A binder for this site has to cover exposed hydrophobic side chains while accommodating the charged ones that lie among them. Burying the first kind is generally favorable, but burying the second without a partner is costly. The target is a bacterial archease domain-containing protein, and the site spans a helix and the neighboring strands and loops.

Target sequence: MEKMRRQNLKSQDWFKSFDHTADLGACLNADSLEGLVRQGALALLFFTINPATVEANQEKSFEIEFDSPEQLLVRTLSKLVFLFDCEGFLTRNMELEISGNKALVKIFGEIYDKNKHQTKHLIKAITWGGLEVKIENGKYLATVIFDD

Starting minibinder, 75 residues: SEEEDKKQREEVEEAAKEVSKEVLSEMVKDEEIRKKLIKQLLKDLKKFLKSDPYLFKSLNDLKKFFKFKGKLYLQ

Predicted starting complex, target first:
Amino acid sequence: MEKMRRQNLKSQDWFKSFDHTADLGACLNADSLEGLVRQGALALLFFTINPATVEANQEKSFEIEFDSPEQLLVRTLSKLVFLFDCEGFLTRNMELEISGNKALVKIFGEIYDKNKHQTKHLIKAITWGGLEVKIENGKYLATVIFDD
Amino acid sequence: SEEEDKKQREEVEEAAKEVSKEVLSEMVKDEEIRKKLIKQLLKDLKKFLKSDPYLFKSLNDLKKFFKFKGKLYLQ
């Protein structure tokens, strides 16, 4: 786990990415729902910027209410896009604590600096359509579509 | 409720139209570029509201969005 945290992430190691005519996406695979959301956050970062350039020197927290795993995934990632769009916060790491229908989310990262970070895609949204969180062979699986 | 969510989305969209003109008129002098940028930013904002209509909690959130995201599009 820590060794992977310090390496440049590739889509084939933790998720698969694809680029269709209008959409970007990531196939997520994790051992837990919390892990699935963390992978979604890493995929979002990967499409936004080179993850290796982002340090985890600032912390923010927020609460997400949800009625389903799909809603947790979309709402959490949407909040990350919102924080980037409003104040430039780039999320490098994330911790989630789920209790009932609420998740306390801690994020670690830093503020975008044009002299340090070069944007790839400007992600506009996380798409709800067709999103399903499945459990197969003890793994949580989902395909997330990013609208750029 | 779904009715409350729809009302919230409409309120944020209406406020955003006014805030976007205010913020972008300061940032962009070229009228054609400004109009295109406002259109794109309002489209982006509508997508946020589909995911969570309560993400924008204040006019200041809208101003931050238009300022920061606007600068990203312009660089």

All structures here are generated by a model, and every effect on binding is predicted from them rather than measured. The binder starts out facing the target with its second and third helices and the loop between them. Mutations always refer to the binder, and each step is made on, and compared with, the best design so far.

## Step 1: Positions 51, 68 and 73

Q: Should I expect S51G+F68L+Y73F to boost binding?

A: No, expect a steep decline, so the starting design stays. Originally, S51 hydrogen-bonds to target S78, F68 lies against target F84 through G88 and Y112, and Y73 touches target L122. The mutations remove hydroxyls and an aromatic ring, but the variant cannot be placed reliably, and their effects cannot be separated.

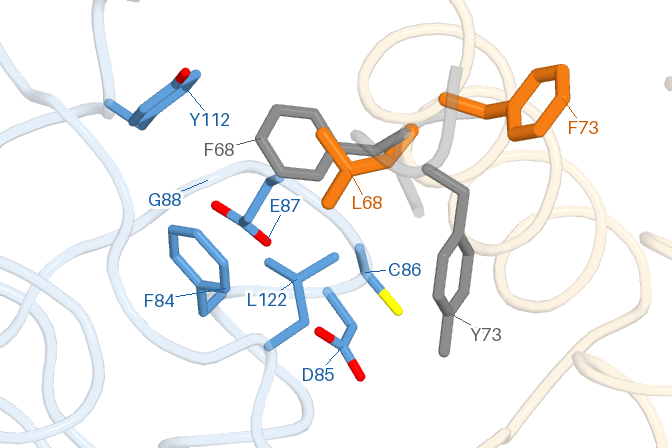
F68L and Y73F, overlaid on the earlier pose near target F84 through G88, Y112 and L122, with old side chains gray, new ones orange and target residues blue. Here and below, any dashes link polar atoms that lie close in one sampled model; only those that persist from model to model count as bonds in the text.

## Step 2: Position 18

Q: Is binding preserved, improved or reduced following E18D?

A: Preserved, by prediction, and the mutation is not adopted. This first-helix side chain shortens but keeps its charge, and neither version makes steady contact with the target.

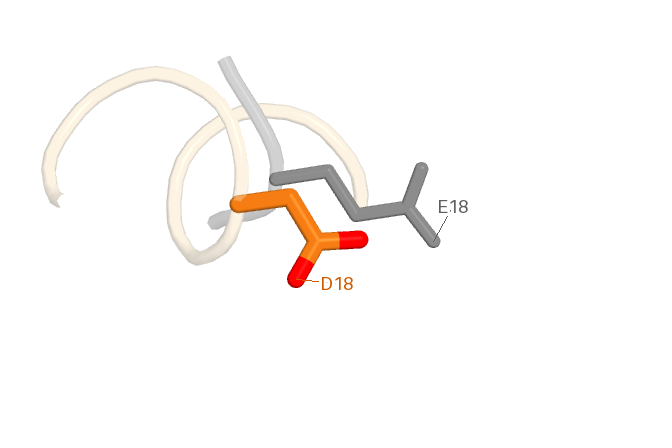
E18D, with no target residue close enough to draw.

## Step 3: Positions 61 and 72

Q: Is it true that D61E+L72A would leave binding unaffected?

A: No, predicted binding drops sharply, and both are discarded. In the third helix, D61 rests against target F82, while L72 meets target F84, Y112 and L122. Alanine could leave that hydrophobic patch uncovered, but the variant has no dependable pose, and the longer glutamate may contribute too.

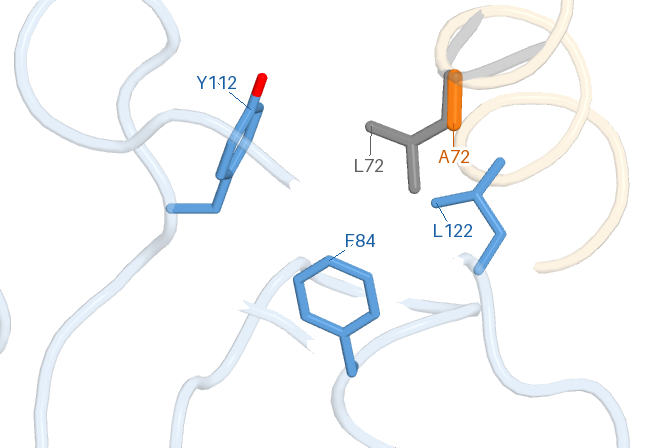
L72A, overlaid on the earlier pose beside target F84, Y112 and L122.

## Step 4: Position 68

Q: Would F68R hurt how this binder sticks?

A: Yes, it is predicted to hurt badly and is dropped. Arginine still reaches target D85, E87, G88 and Y112 and hydrogen-bonds to the F84 backbone, but gives up packing against F84 and C86. Binder F48 also loses target D85, and binder L72 loses target Y112. Despite the nearby acids, this spot apparently suits a flat, nonpolar ring better than a flexible cation.

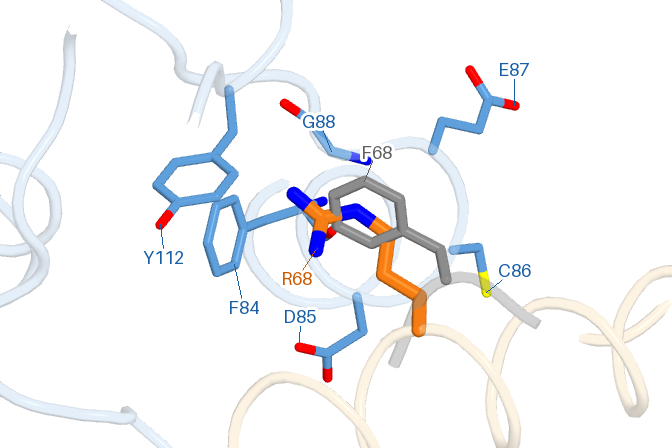
F68R beside target F84 through G88 and Y112.

## Step 5: Positions 48 and 72

Q: What is the binding outcome of F48Y+L72N?

A: A large predicted reduction, so neither is kept. F48, in the second helix, sits against target V81, F82 and D85, and L72 covers the patch around target F84. Both mutations bring polar groups onto largely hydrophobic surfaces, a plausible cost, though no trustworthy pose emerges to confirm it.

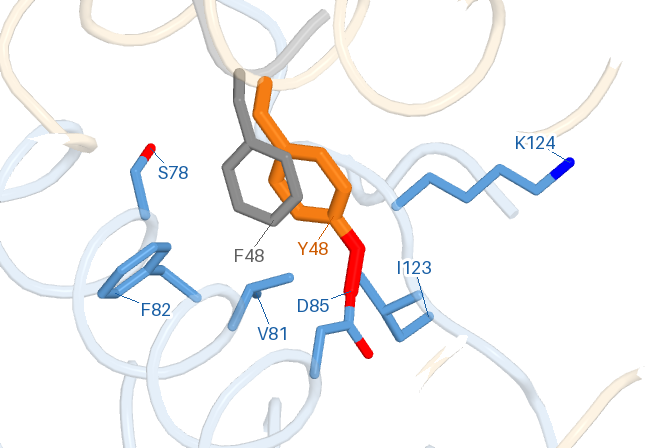
F48Y near target S78, V81, F82 and D85.

## Step 6: Positions 51, 72 and 75

Q: Is S51N+L72G+Q75K tolerated without loss of affinity?

A: No, predicted affinity falls steeply, and the set is rejected. N51 keeps serine's hydrogen bond to target S78, adds bonds to target R75 and the I126 backbone, and touches V74. However, G72 abandons the hydrophobic patch, K75 loses glutamine's bond to target Y112, and binder F48 and F65 leave target D85. The new polar contacts seem unable to offset these losses.

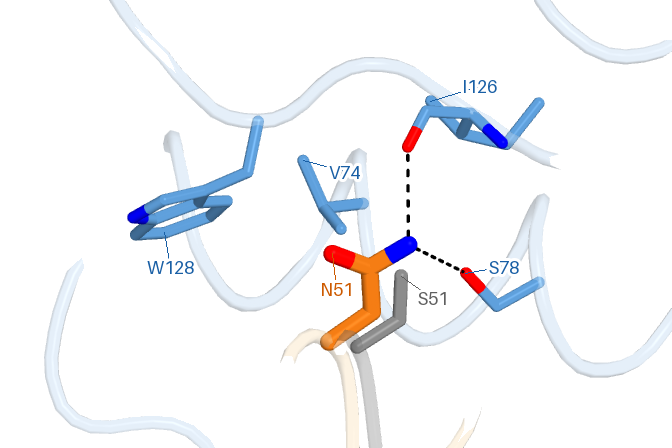
S51N among target V74, S78, I126 and W128.

## Step 7: Positions 50, 61 and 69

Q: Is K50A+D61E+K69R likely to strengthen binding?

A: No, expect a large decline, leaving the starting design in place. K50 has no steady target contact, D61 touches target F82, and K69 forms a salt bridge with target D85 and a hydrogen bond to the I123 backbone. The variant finds no convincing pose. D61E also appears in step 3, making it a suspect, though an unproven one.

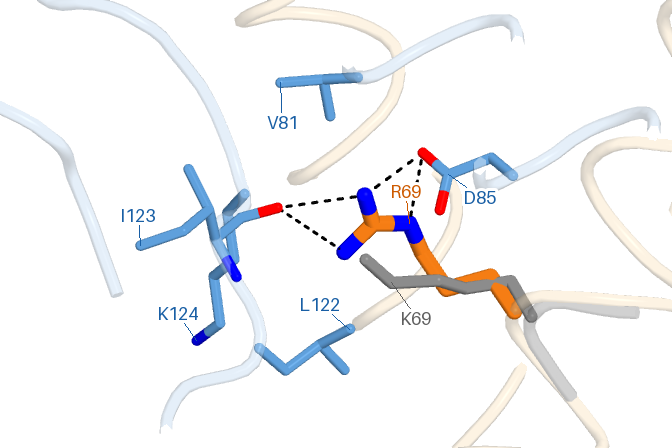
K69R near target D85, L122, I123 and K124.

## Step 8: Positions 65 and 68

Q: Does F65W+F68K preserve, improve or reduce binding?

A: It greatly reduces predicted binding and is set aside. Both phenylalanines originally lie against target D85 and C86. Tryptophan adds bulk, while lysine replaces a ring with a charged chain. That echoes F68R, but the pose is too uncertain to apportion blame.

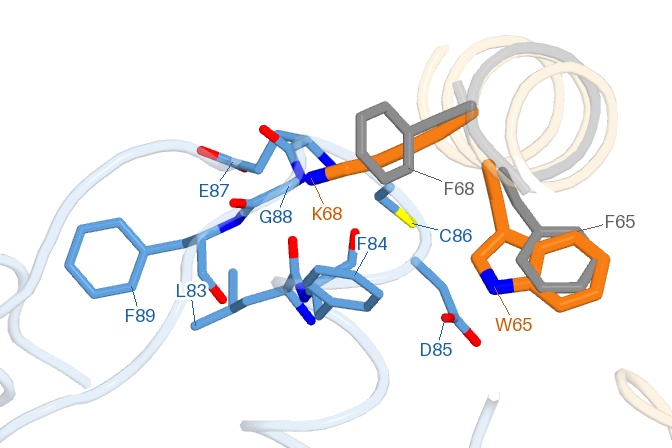
F65W and F68K, overlaid on the earlier pose along target L83 through F89.

## Step 9: Positions 16, 20 and 59

Q: Would A16G+S20A+L59I leave binding as it is?

A: No, predicted binding rises, making this the best design so far. None of these first- and third-helix positions steadily touches the target, before or after. Elsewhere, binder K47 shifts from target A125 to K124, and binder S51 gains hydrogen bonds to the target's I126 backbone and, through its own backbone, to W128. The helices may settle differently, but no single mutation can be credited.

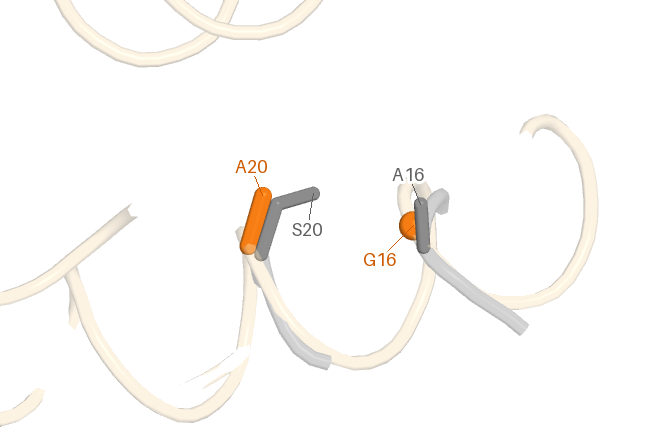
A16G and S20A, with no target residue within drawing range.

## Step 10: Positions 18 and 42

Q: Would E18D+L42N weaken the binder's hold?

A: No, it is predicted to help, and both mutations are carried forward. Neither position has a steady target contact in either version, so contacts do not explain the gain. The neutral result for E18D alone hints at L42N, in the second helix, but that test used a different background.

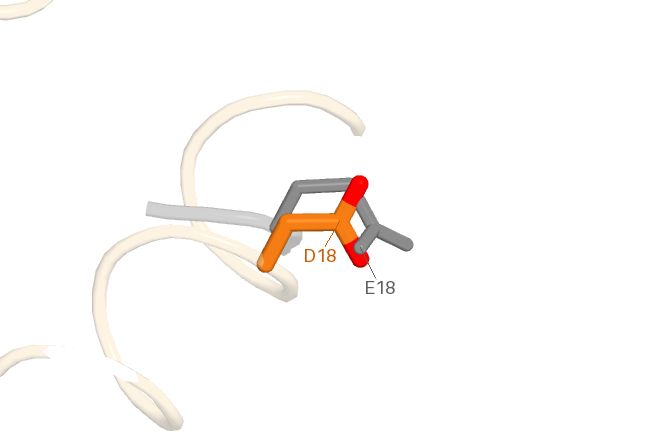
E18D, with no target residue nearby to show.

## Step 11: Position 48

Q: What does F48L do to binding?

A: It brings a predicted improvement and joins the best design so far. Leucine retains the ring's contacts with target V81 and F82 while letting go of S78, and binder D44 gains a salt bridge with target K124. A smaller hydrophobic side chain may let the second helix sit more comfortably.

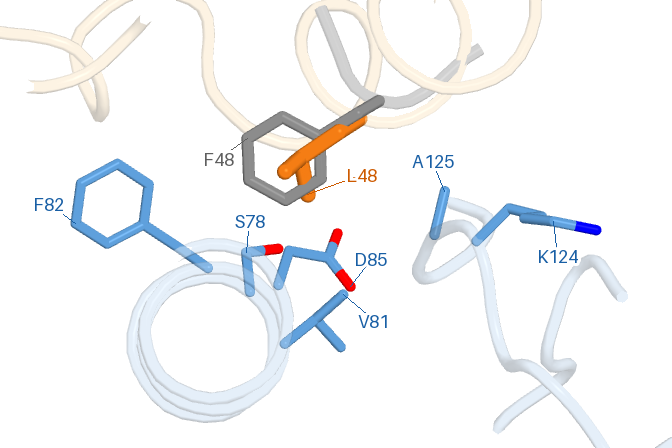
F48L near target S78, V81, F82 and K124.

## Step 12: Positions 55 and 56

Q: Is L55N+F56L tolerated without losing affinity?

A: Yes, predicted affinity is about unchanged, though the pair is not adopted. Both loop residues still touch target F82, and N55 trades leucine's contact with target S78 for a hydrogen bond to K79. That bond may help offset losses elsewhere, including binder L48's contact with target F82 and binder K64's salt bridge with target E87.

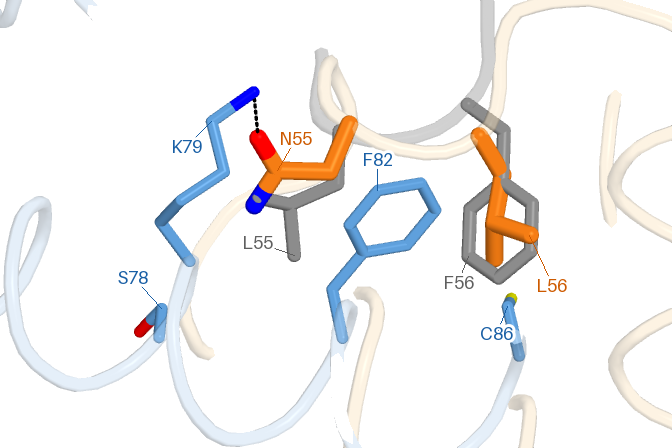
L55N and F56L beside target S78, K79, F82 and C86.

## Step 13: Position 55

Q: Should I expect L55Y to improve binding?

A: No, expect a major decline, so leucine stays. Tyrosine keeps the contacts with target S78, K79 and F82 and adds a hydrogen bond to the K79 backbone. Yet binder L48, S51 and D61 lose their links to target V81, W128 and F82, respectively. Since the smaller asparagine is tolerated in step 12, the likely problem is bulk displacing its neighbors.

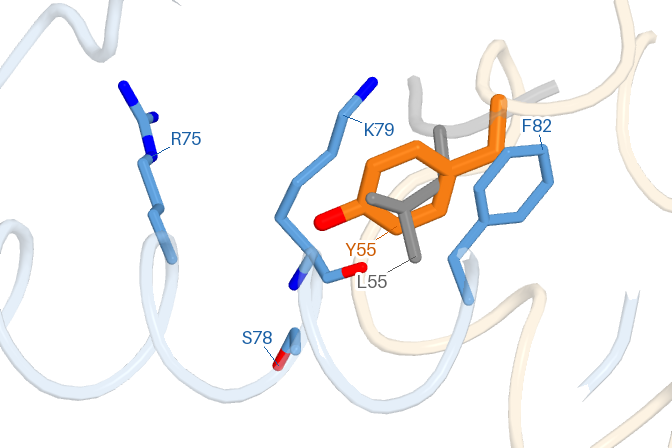
L55Y beside target R75, S78, K79 and F82.

## Step 14: Positions 36 and 69

Q: Is binding preserved, improved or reduced after K36E+K69R?

A: Preserved in the prediction, and neither mutation is carried forward. R69 maintains the salt bridge with target D85 and adds hydrogen bonds to the target backbone at L122 and I123. E36 newly touches target F15 and F18. Meanwhile, binder D44 and K64 lose their salt bridges with target K124 and E87, so gains and losses may cancel.

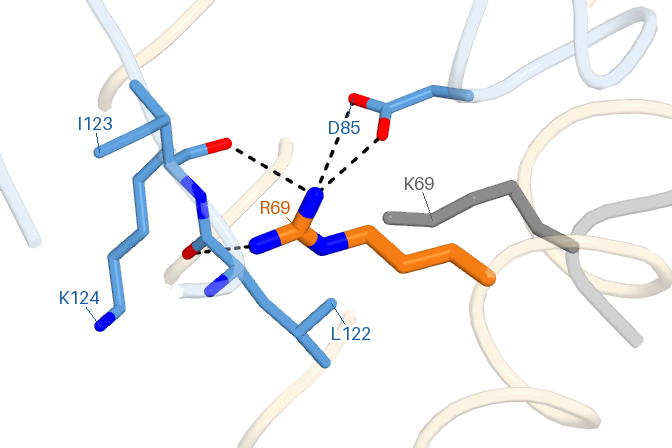
K69R beside target D85, L122, I123 and K124.

## Step 15: Positions 48 and 56

Q: Is it true that L48F+F56L would leave binding unaffected?

A: Yes, essentially, according to the model, and the best design so far stands. F48 regains target S78, and L56 touches target F82 as phenylalanine did. Restoring the ring at 48 has no clear cost in this pairing, so leucine's advantage may depend on its surroundings.

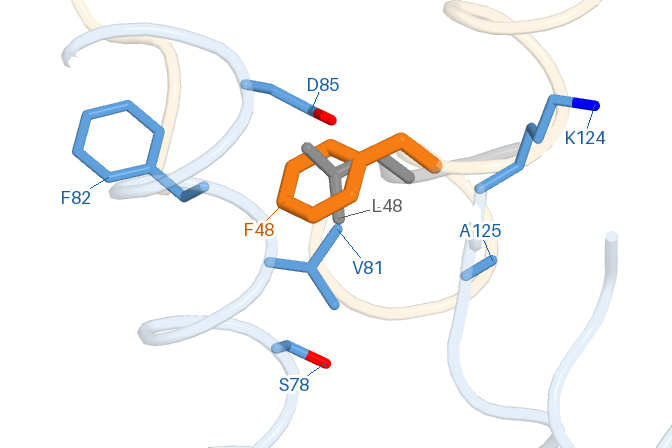
L48F near target S78, V81 and F82.

## Step 16: Positions 47, 68 and 69

Q: Would K47Y+F68G+K69G hurt binding?

A: Yes, it is predicted to hurt severely and is discarded. The mutations remove the charges that pair with target D147 and D85, along with the ring covering target F84 through C86. Adjacent glycines could also loosen the third helix. With no reliable pose, these causes remain entangled.

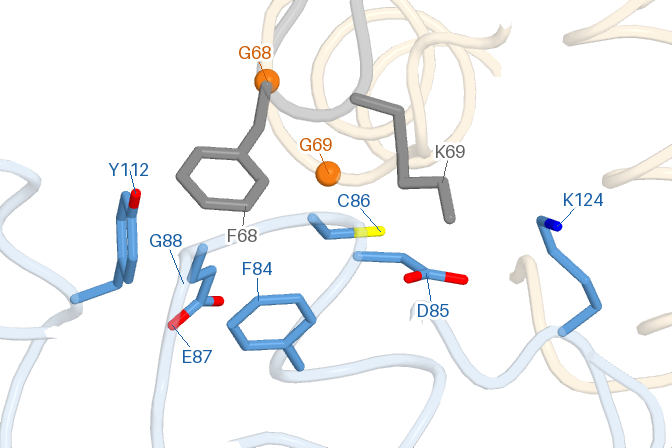
F68G and K69G, overlaid on the earlier pose near target F84 through G88, Y112 and K124.

## What this target wants

The best design overall comes from step 11 and carries A16G+E18D+S20A+L42N+F48L+L59I. Its modelled interface is confident, and its predicted binding is far better than the start's.

Final sequence: SEEEDKKQREEVEEAGKDVAKEVLSEMVKDEEIRKKLIKQLNKDLKKLLKSDPYLFKSINDLKKFFKFKGKLYLQ

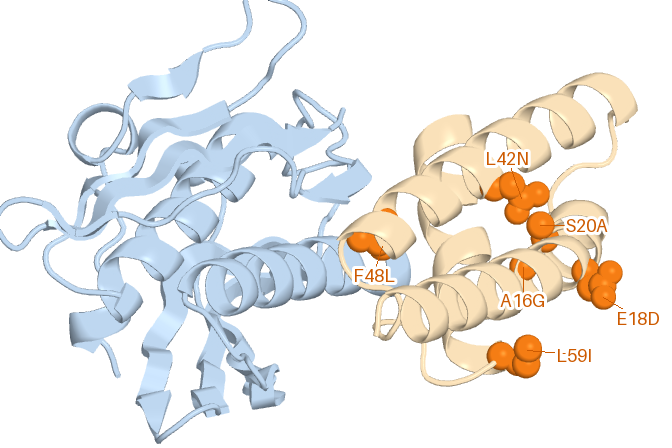
The final complex, with the target pale blue, the binder pale orange and side chains that differ from the start as orange spheres.

The predictions favor a hydrophobic center. Binder position 48 meets target V81 and F82, with leucine preferred and phenylalanine workable. L55 and F56 also cover F82, and this loop accepts asparagine and leucine together. Along the third helix, F65 rests on target D85, F68 spreads over F84 through C86, G88 and Y112, and L72 meets F84 and Y112. Every variant replacing F68 or L72 fares far worse, although only F68R is tested alone.

Around that center, the favored design pairs binder D44, K47, K64 and K69 with the opposite charges of target K124, D147, E87 and D85, respectively, and arginine also appears acceptable at 69. Binder S51 hydrogen-bonds to target I126 and W128, and binder Q75 to target Y112.

The predictions argue against a positive charge at 68, a bulky ring at 55 and, less directly, small or polar residues at 72. They also suggest that extra hydrogen bonds are a poor trade for disturbed packing, and that positions outside the interface are worth exploring.